Nanobody substitutions against an M48 family peptidase

The target is an M48 family peptidase from a Microbacteriaceae bacterium: MLEHLEDREWSFGFDSGRRRAGLCSYNDKRITVSKYLALVHSIDDVMQTVKHEIAHALVGPKEGHGKKWLATAKRIGYRNETYTGNEIAKAYAPYRGLCPNGHEHFRYQRPKRLYSCHHCASGFRKEYLIDWMARAS

The starting nanobody, numbered sequentially like the target, is: QVQLQESGGGLVQAGGSLRLSCAGSGRTSSIRMIAWFRQAPGKEREFVSSIFFEFGLRVYRDSVKGRFTIARDNAANAVYLQMNSLKPEDTAVYYCAADVKGRTSFYWGQGTQVTVSS

Computed backbone of the complex, before any changes:
């Protein structure tokens, strides 16, 4: 039986992360989930992110997302790939941009300069400028 | 296939203690984890504590760690939440929930009221 935990009592909370769904802190023995994820998804969906982080706590910091991590995650009921920062940003970011070819972009901060779409071309190209707007609340 | 029944709620003075019980029936061998949630009037349901049966991992919300203890009694097919040093902000309906192999949604109990007076 694998016993990688130094302490079997951990804490849970929410964080303000907009670019990741959850976090496992081994030093603090703490699991967090983005509060933005919790506001737009069911308890059952949020638990998939929690199980993702629980698997990190169970296997330890050296395993990353390797085969041991995945096997442990499946044993505790992880079934879906967790929501990414892109999914949180699509739901929550206050600024949405469209390029001329229809690619969507999201930012949490007001755009301070011109940006061009990297899906259309590598590097900055004026033909592919992103047109930003604030989203209605 | 799984049925949960909470008990042990009630009225208690601040600083007091209560022990909640979550008793399972039906296909309880498929349960991977029992969690406690709570919901105060006008607020969203929030996580309190959980115990993952494999590996014995216990998880606590920050505001209750050190005050609440979750434990499993396999012989009684029950999970307990010992709540010490209770505060008025712990007042809520407490629900147990089971994560069951082969299901994507929790099975929920009906809840038990905990009221902490100052």
């Amino acid at each position: 039986m694998l016993e990688h935990l130094e302490d079997r009592e951990w804490s849970f909370g929410f964080d303000s992360g907009r670019r990741r769904a959850g976090l496992c802190s081994y030093n603090d023995k703490r699991i967090t989930v983005s509060k933005y994820l919790a506001l737009v998804h069911s308890i059952d969906d949020v638990m998939q992110t929690v199980k993702h982080e629980i698997a990190h706590a169970l296997v330890g910091p050296k395993e990353g997302h390797g085969k041991k991590w995945l096997a442990t995650a499946k044993r505790i009921g992880y079934r879906n790939e967790t929501y990414t920062g892109n999914e949180i940003a699509k739901a929550y970011a206050p600024y949405r941009g469209l390029c001329p070819n229809g690619h969507e972009h999201f930012r949490y901060q007001r755009p301070k300069r011109l940006y061009s779409c990297h899906h259309c071309a590598s590097g900055f190209r004026k033909e592919y400028l992103i047109d930003w707007m604030a989203r209605a609340s | 296939q799984v049925q949960l029944q909470e008990s042990g709620g009630g009225l208690v003075q601040a600083g007091g203690s209560l022990r909640l019980s979550c008793a399972g029936s039906g296909r309880t061998s498929s349960i991977r984890m029992i969690a406690w949630f709570r919901q105060a009037p006008g607020k969203e349901r929030e996580f309190v504590s959980s115990i993952f049966f494999e590996f014995g991992l216990r998880v606590y919300r920050d505001s209750v760690k050190g005050r609440f203890t979750i434990a499993r009694d396999n012989a009684a097919n029950a999970v307990y939440l010992q709540m010490n040093s209770l505060k008025p902000e712990d007042t809520a309906v407490y629900y147990c929930a089971a994560d069951v192999k082969g299901r994507t949604s929790f099975y929920w109990g009906q809840g038990t009221q905990v009221t902490v007076s100052s």

All structures here are computer models, and every binding outcome is a prediction drawn from them rather than a measurement.

1. Q: What does D99→F + S105→T + F106→Y do to the starting nanobody? A: Computed binding goes down sharply. In the parent sequence, CDR3's D99 forms a salt bridge with target K51, while F106 rests against target I43 and M47. Phenylalanine cannot keep that charge pairing, but the mutant has no reliable pose, and no single substitution can be blamed.

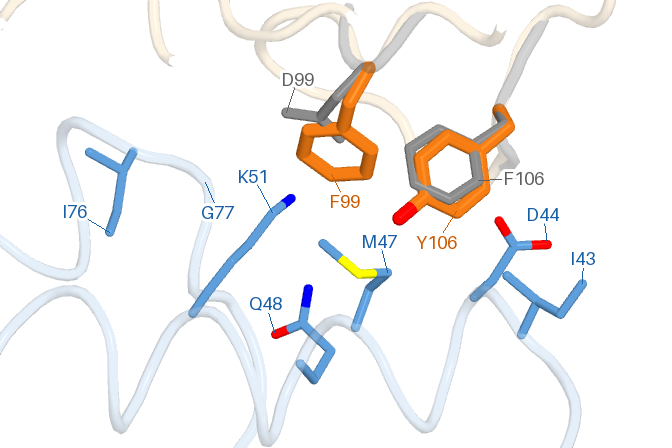
F106→Y and D99→F, overlaid on the parent's pose near target I43, M47 and K51, with old side chains gray, new ones orange and target residues blue. The close-ups each come from a single predicted structure, whose polar contacts are dashed; some don't hold up in repeat predictions, and the text doesn't count them.

2. Q: How does R32→V + R103→H + F106→Y fare? A: It is predicted to bind worse. CDR1's R32 originally lies against target I76 and G77, and CDR3's R103 only grazes target R79. The mutant's placement is uncertain. F106→Y appears in both mutants so far, but never alone.

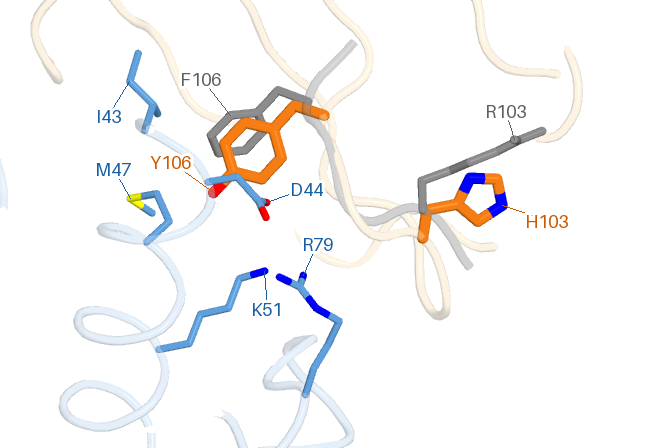
F106→Y and R103→H near target I43, M47 and R79.

3. Q: What about S105→P in CDR3? A: The predicted effect is negative. The serine makes only glancing contact with target D44, but its neighbor F106 shares a backbone hydrogen bond with that residue. Proline may bend the loop unfavorably, though there is no dependable pose to confirm it.

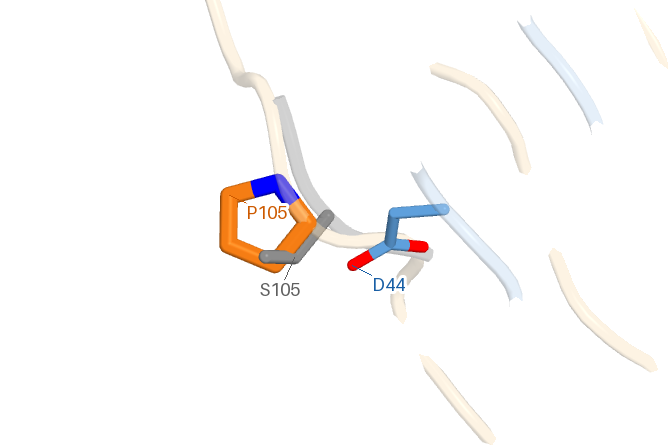
S105→P beside target D44.

4. Q: And S105→D at the same position? A: This is predicted to destabilize the complex. Aspartate would put a negative charge beside the target's acidic D44. Repulsion is a reasonable inference, although the mutant's position is again unresolved.

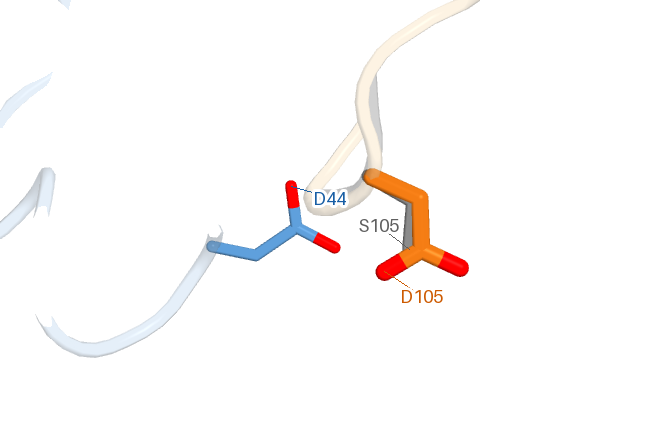
S105→D beside target D44.

5. Q: What follows from R32→N in CDR1? A: The mutant is predicted to bind more weakly and has no trustworthy pose. Asparagine removes a positive charge near the target's positive K51, which might seem helpful. Perhaps arginine's long reach to target I76 and G77 is worth more than that repulsion costs.

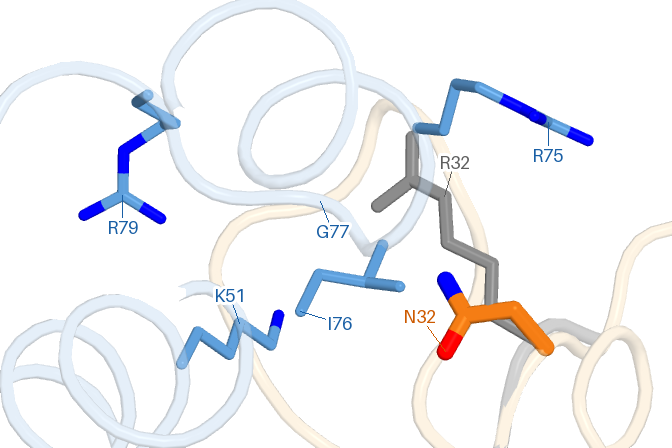
R32→N near target K51, I76 and G77.

6. Q: How does S105→T behave on its own? A: Computed binding is essentially unchanged, so the starting design remains the parent sequence. Threonine sits more snugly against target D44. Unlike proline or aspartate, it keeps a small, neutral, hydroxyl-bearing side chain, which may be what this spot needs.

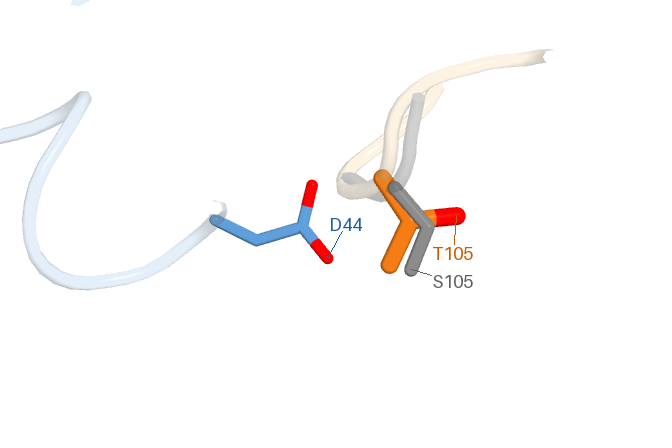
S105→T beside target D44.

7. Q: What happens with L57→F in CDR2? A: The nanobody is predicted to bind more tightly. Phenylalanine keeps leucine's contacts with target R8, W10, I54 and L58 and extends to A57. Nearby, binder F52 picks up target K51, and binder F55 reaches target M1. The ring probably fills this largely hydrophobic site more completely. This mutant becomes the parent sequence.

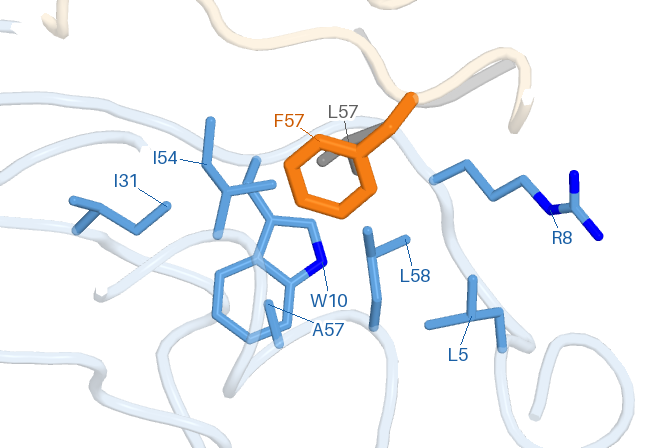
L57→F among target R8, W10, I54, A57 and L58.

8. Q: What is the effect of V59→L, also in CDR2? A: It is predicted to stabilize the complex. Valine touches only target F12, whereas the longer leucine lies along the strand from W10 through S11 to F12. Binder F57 also gains target I31, while binder F55 lets go of M1. Broader packing on the strand likely explains the gain, and L59 joins the parent sequence.

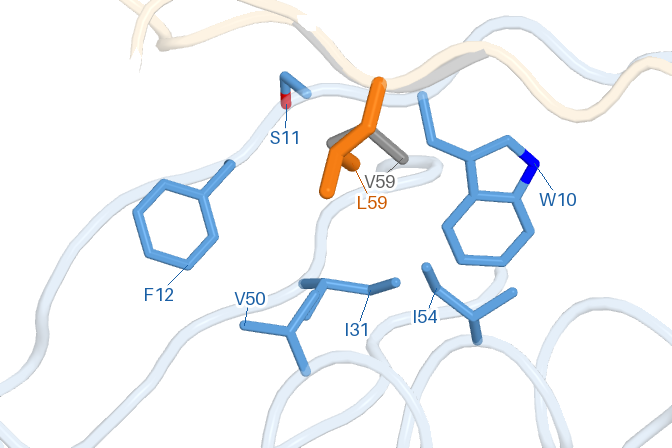
V59→L beside target W10, S11 and F12.

9. Q: Does F55→Y in CDR2 change anything? A: The predicted effect is neutral, and the parent sequence stands. Either ring sits against target L58, T72 and I76. Tyrosine adds contact with target L2 and a hydrogen bond to R75, but the backbone hydrogen bond to target R8 disappears. These changes may cancel.

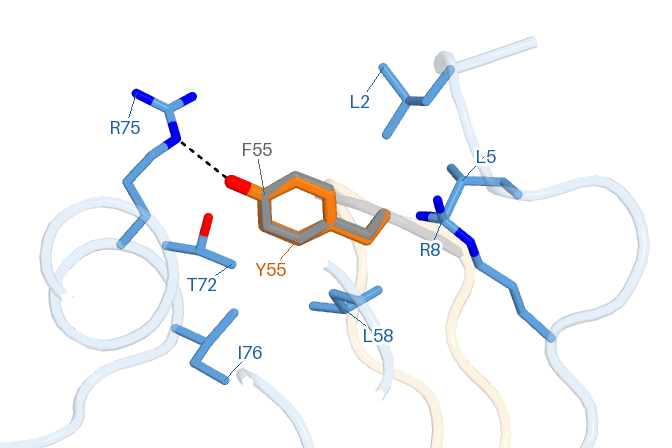
F55→Y among target L2, R8, L58, T72, R75 and I76.

10. Q: What about its neighbor, G56→D? A: Computed binding holds about steady, and the substitution is not kept. Glycine and aspartate both merely brush target R8. No salt bridge forms, so the new charge apparently has little to work with.

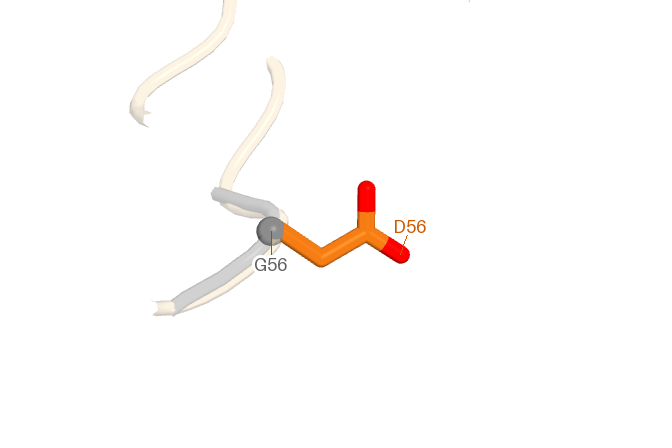
G56→D, with no target residue close enough to be drawn.

11. Q: How does I34→V + F52→W + L59→V perform? A: It is predicted to bind far worse. Position 34 in CDR1 makes no lasting target contact either way. In CDR2, tryptophan keeps F52's contacts with target K51, I54 and I76 and adds M47. Valine at 59 gives up target W10 and S11, and framework R45 loses target I43. Undoing the favorable V59→L probably contributes, but the blame cannot be divided.

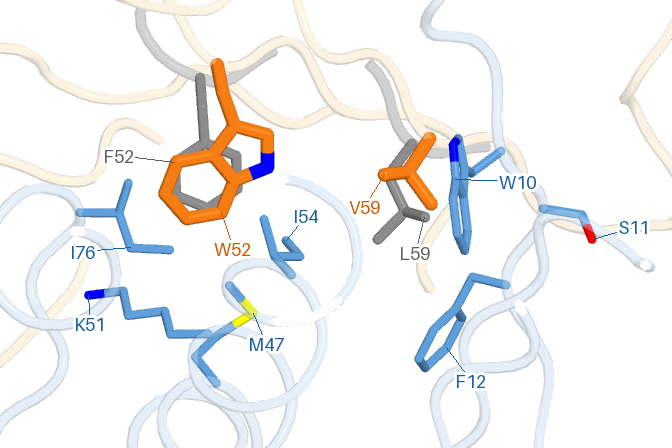
F52→W and L59→V near target W10, F12, M47, K51 and I54.

12. Q: What comes of F57→W + D99→G + F106→Q? A: The predicted effect is strongly negative, and the complex cannot be modeled with confidence. Tryptophan may crowd the site around target W10 and I54, glycine removes the salt bridge to target K51, and glutamine replaces a ring that covered target I43 and M47. Any of these could matter.

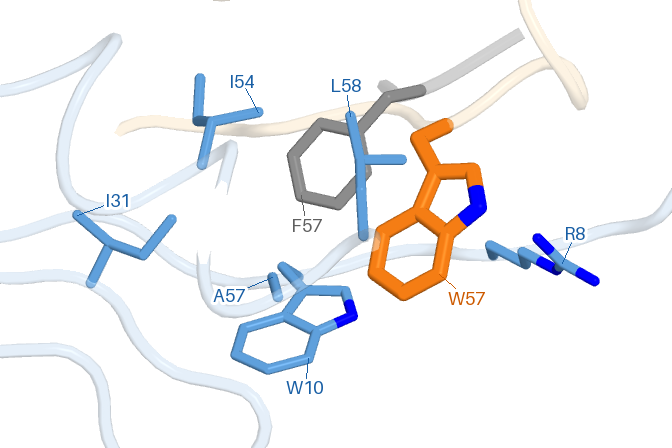
F57→W among target R8, W10, I31, I54, A57 and L58.

13. Q: What does F57→P do? A: Computed binding goes down. Proline still touches target W10, I54 and L58 but no longer reaches R8, I31 or A57. Binder F55 loses its backbone hydrogen bond to target R8, and binder F52 leaves target K51, though framework F47 gains target M47. A small, rigid residue probably underfills the site and disturbs CDR2.

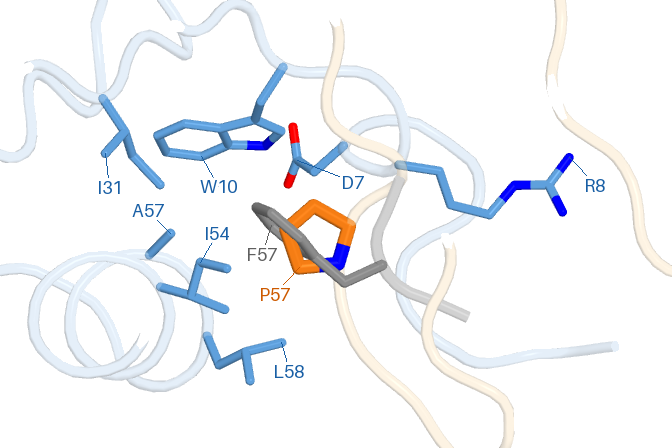
F57→P among target R8, W10, I31, I54, A57 and L58.

14. Q: How does F52→Y compare with the parent sequence? A: It is predicted to bind about equally well, so it is not carried forward. Tyrosine stays against target I54 and I76 but drops K51. That particular contact seems to count for little.

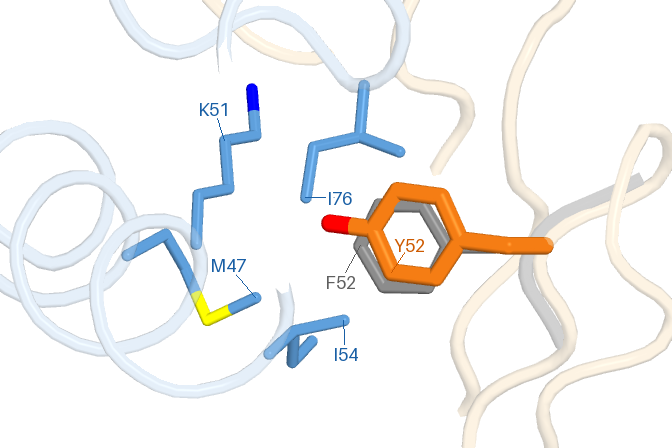
F52→Y near target K51, I54 and I76.

15. Q: What is the result of F52→D + F55→Y + T104→P? A: The mutant is predicted to bind better and becomes the parent sequence. D52 retains only target I76. Y55 now hydrogen-bonds to target R75 while keeping the backbone bond to R8, and CDR3's P104 turns simple contact with target R79 into a backbone hydrogen bond. Binder M33 settles on target K51, and framework F37 and F47 on target M47. Binder R32 no longer sits close to K51's like charge, but binder E54 loses its salt bridge with target R75, and F106 leaves target I43. An acid may suit these basic surroundings, and proline may steady the loop. Since F55→Y alone is neutral, the gain presumably needs at least one of the others.

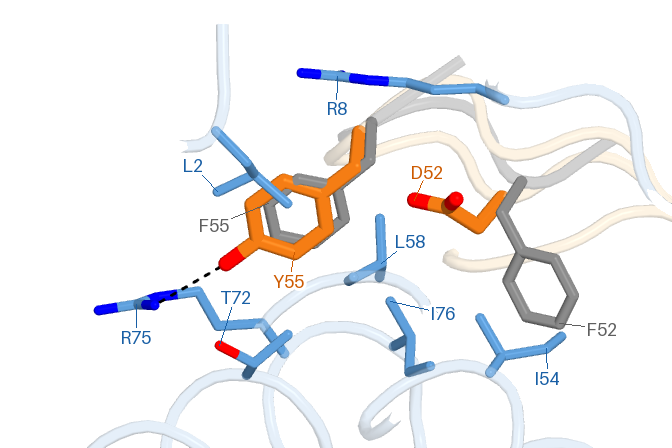
F55→Y and F52→D near target R8, I54, L58, R75 and I76.

16. Q: What does L59→I do? A: It is predicted to bind more weakly, so leucine stays. Leucine covers target W10, S11, F12 and I31, whereas isoleucine holds only W10, and binder F57 also loses I31. Like valine, isoleucine branches next to the backbone, which suggests that shape matters here beyond hydrophobicity.

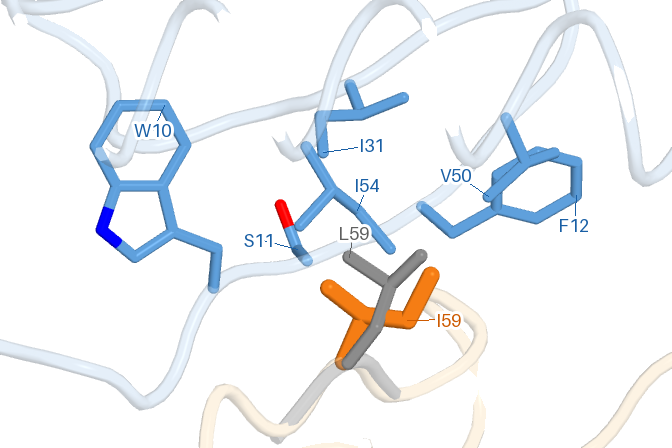
L59→I beside target W10, S11, F12 and I31.

The best design, mutant 15, carries F52→D + F55→Y + L57→F + V59→L + T104→P and is predicted to bind far better than the start, with a confidently modeled interface: QVQLQESGGGLVQAGGSLRLSCAGSGRTSSIRMIAWFRQAPGKEREFVSSIDFEYGFRLYRDSVKGRFTIARDNAANAVYLQMNSLKPEDTAVYYCAADVKGRPSFYWGQGTQVTVSS

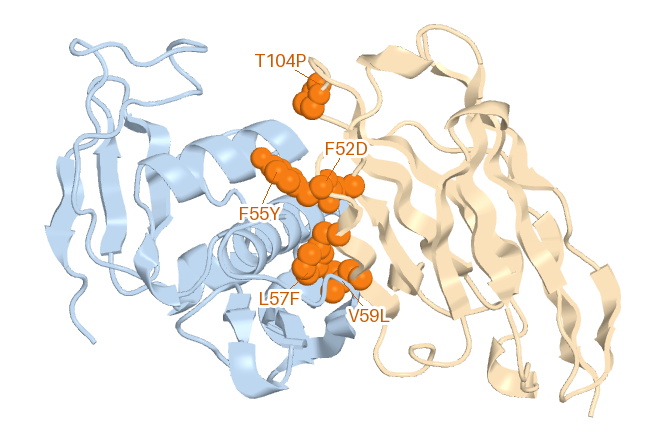
The whole final complex, with the target pale blue, the binder pale orange and side chains that differ from the start as orange spheres.

What does this target want from a binder? The predictions favor well-fitted hydrophobic side chains in CDR2: phenylalanine at 57, between target W10 and the helix bearing I54 and L58, and leucine at 59, along target W10 to F12. Beside them, binder R58, Y60 and D62 pair backbone to backbone with target R8, W10 and F12, and D62 forms a salt bridge with target R30. Binder position 55 takes either phenylalanine or tyrosine, while D52 and P104 are supported only in combination with Y55.

The models also favor keeping binder R32 against target I76 and G77, and serine or threonine at 105 beside target D44. Binder D99, paired with target K51, and F106, on target M47, look worth preserving, although neither is changed alone. The predictions argue against proline at binder position 57 or 105, aspartate at 105, asparagine at 32, and valine or isoleucine at 59.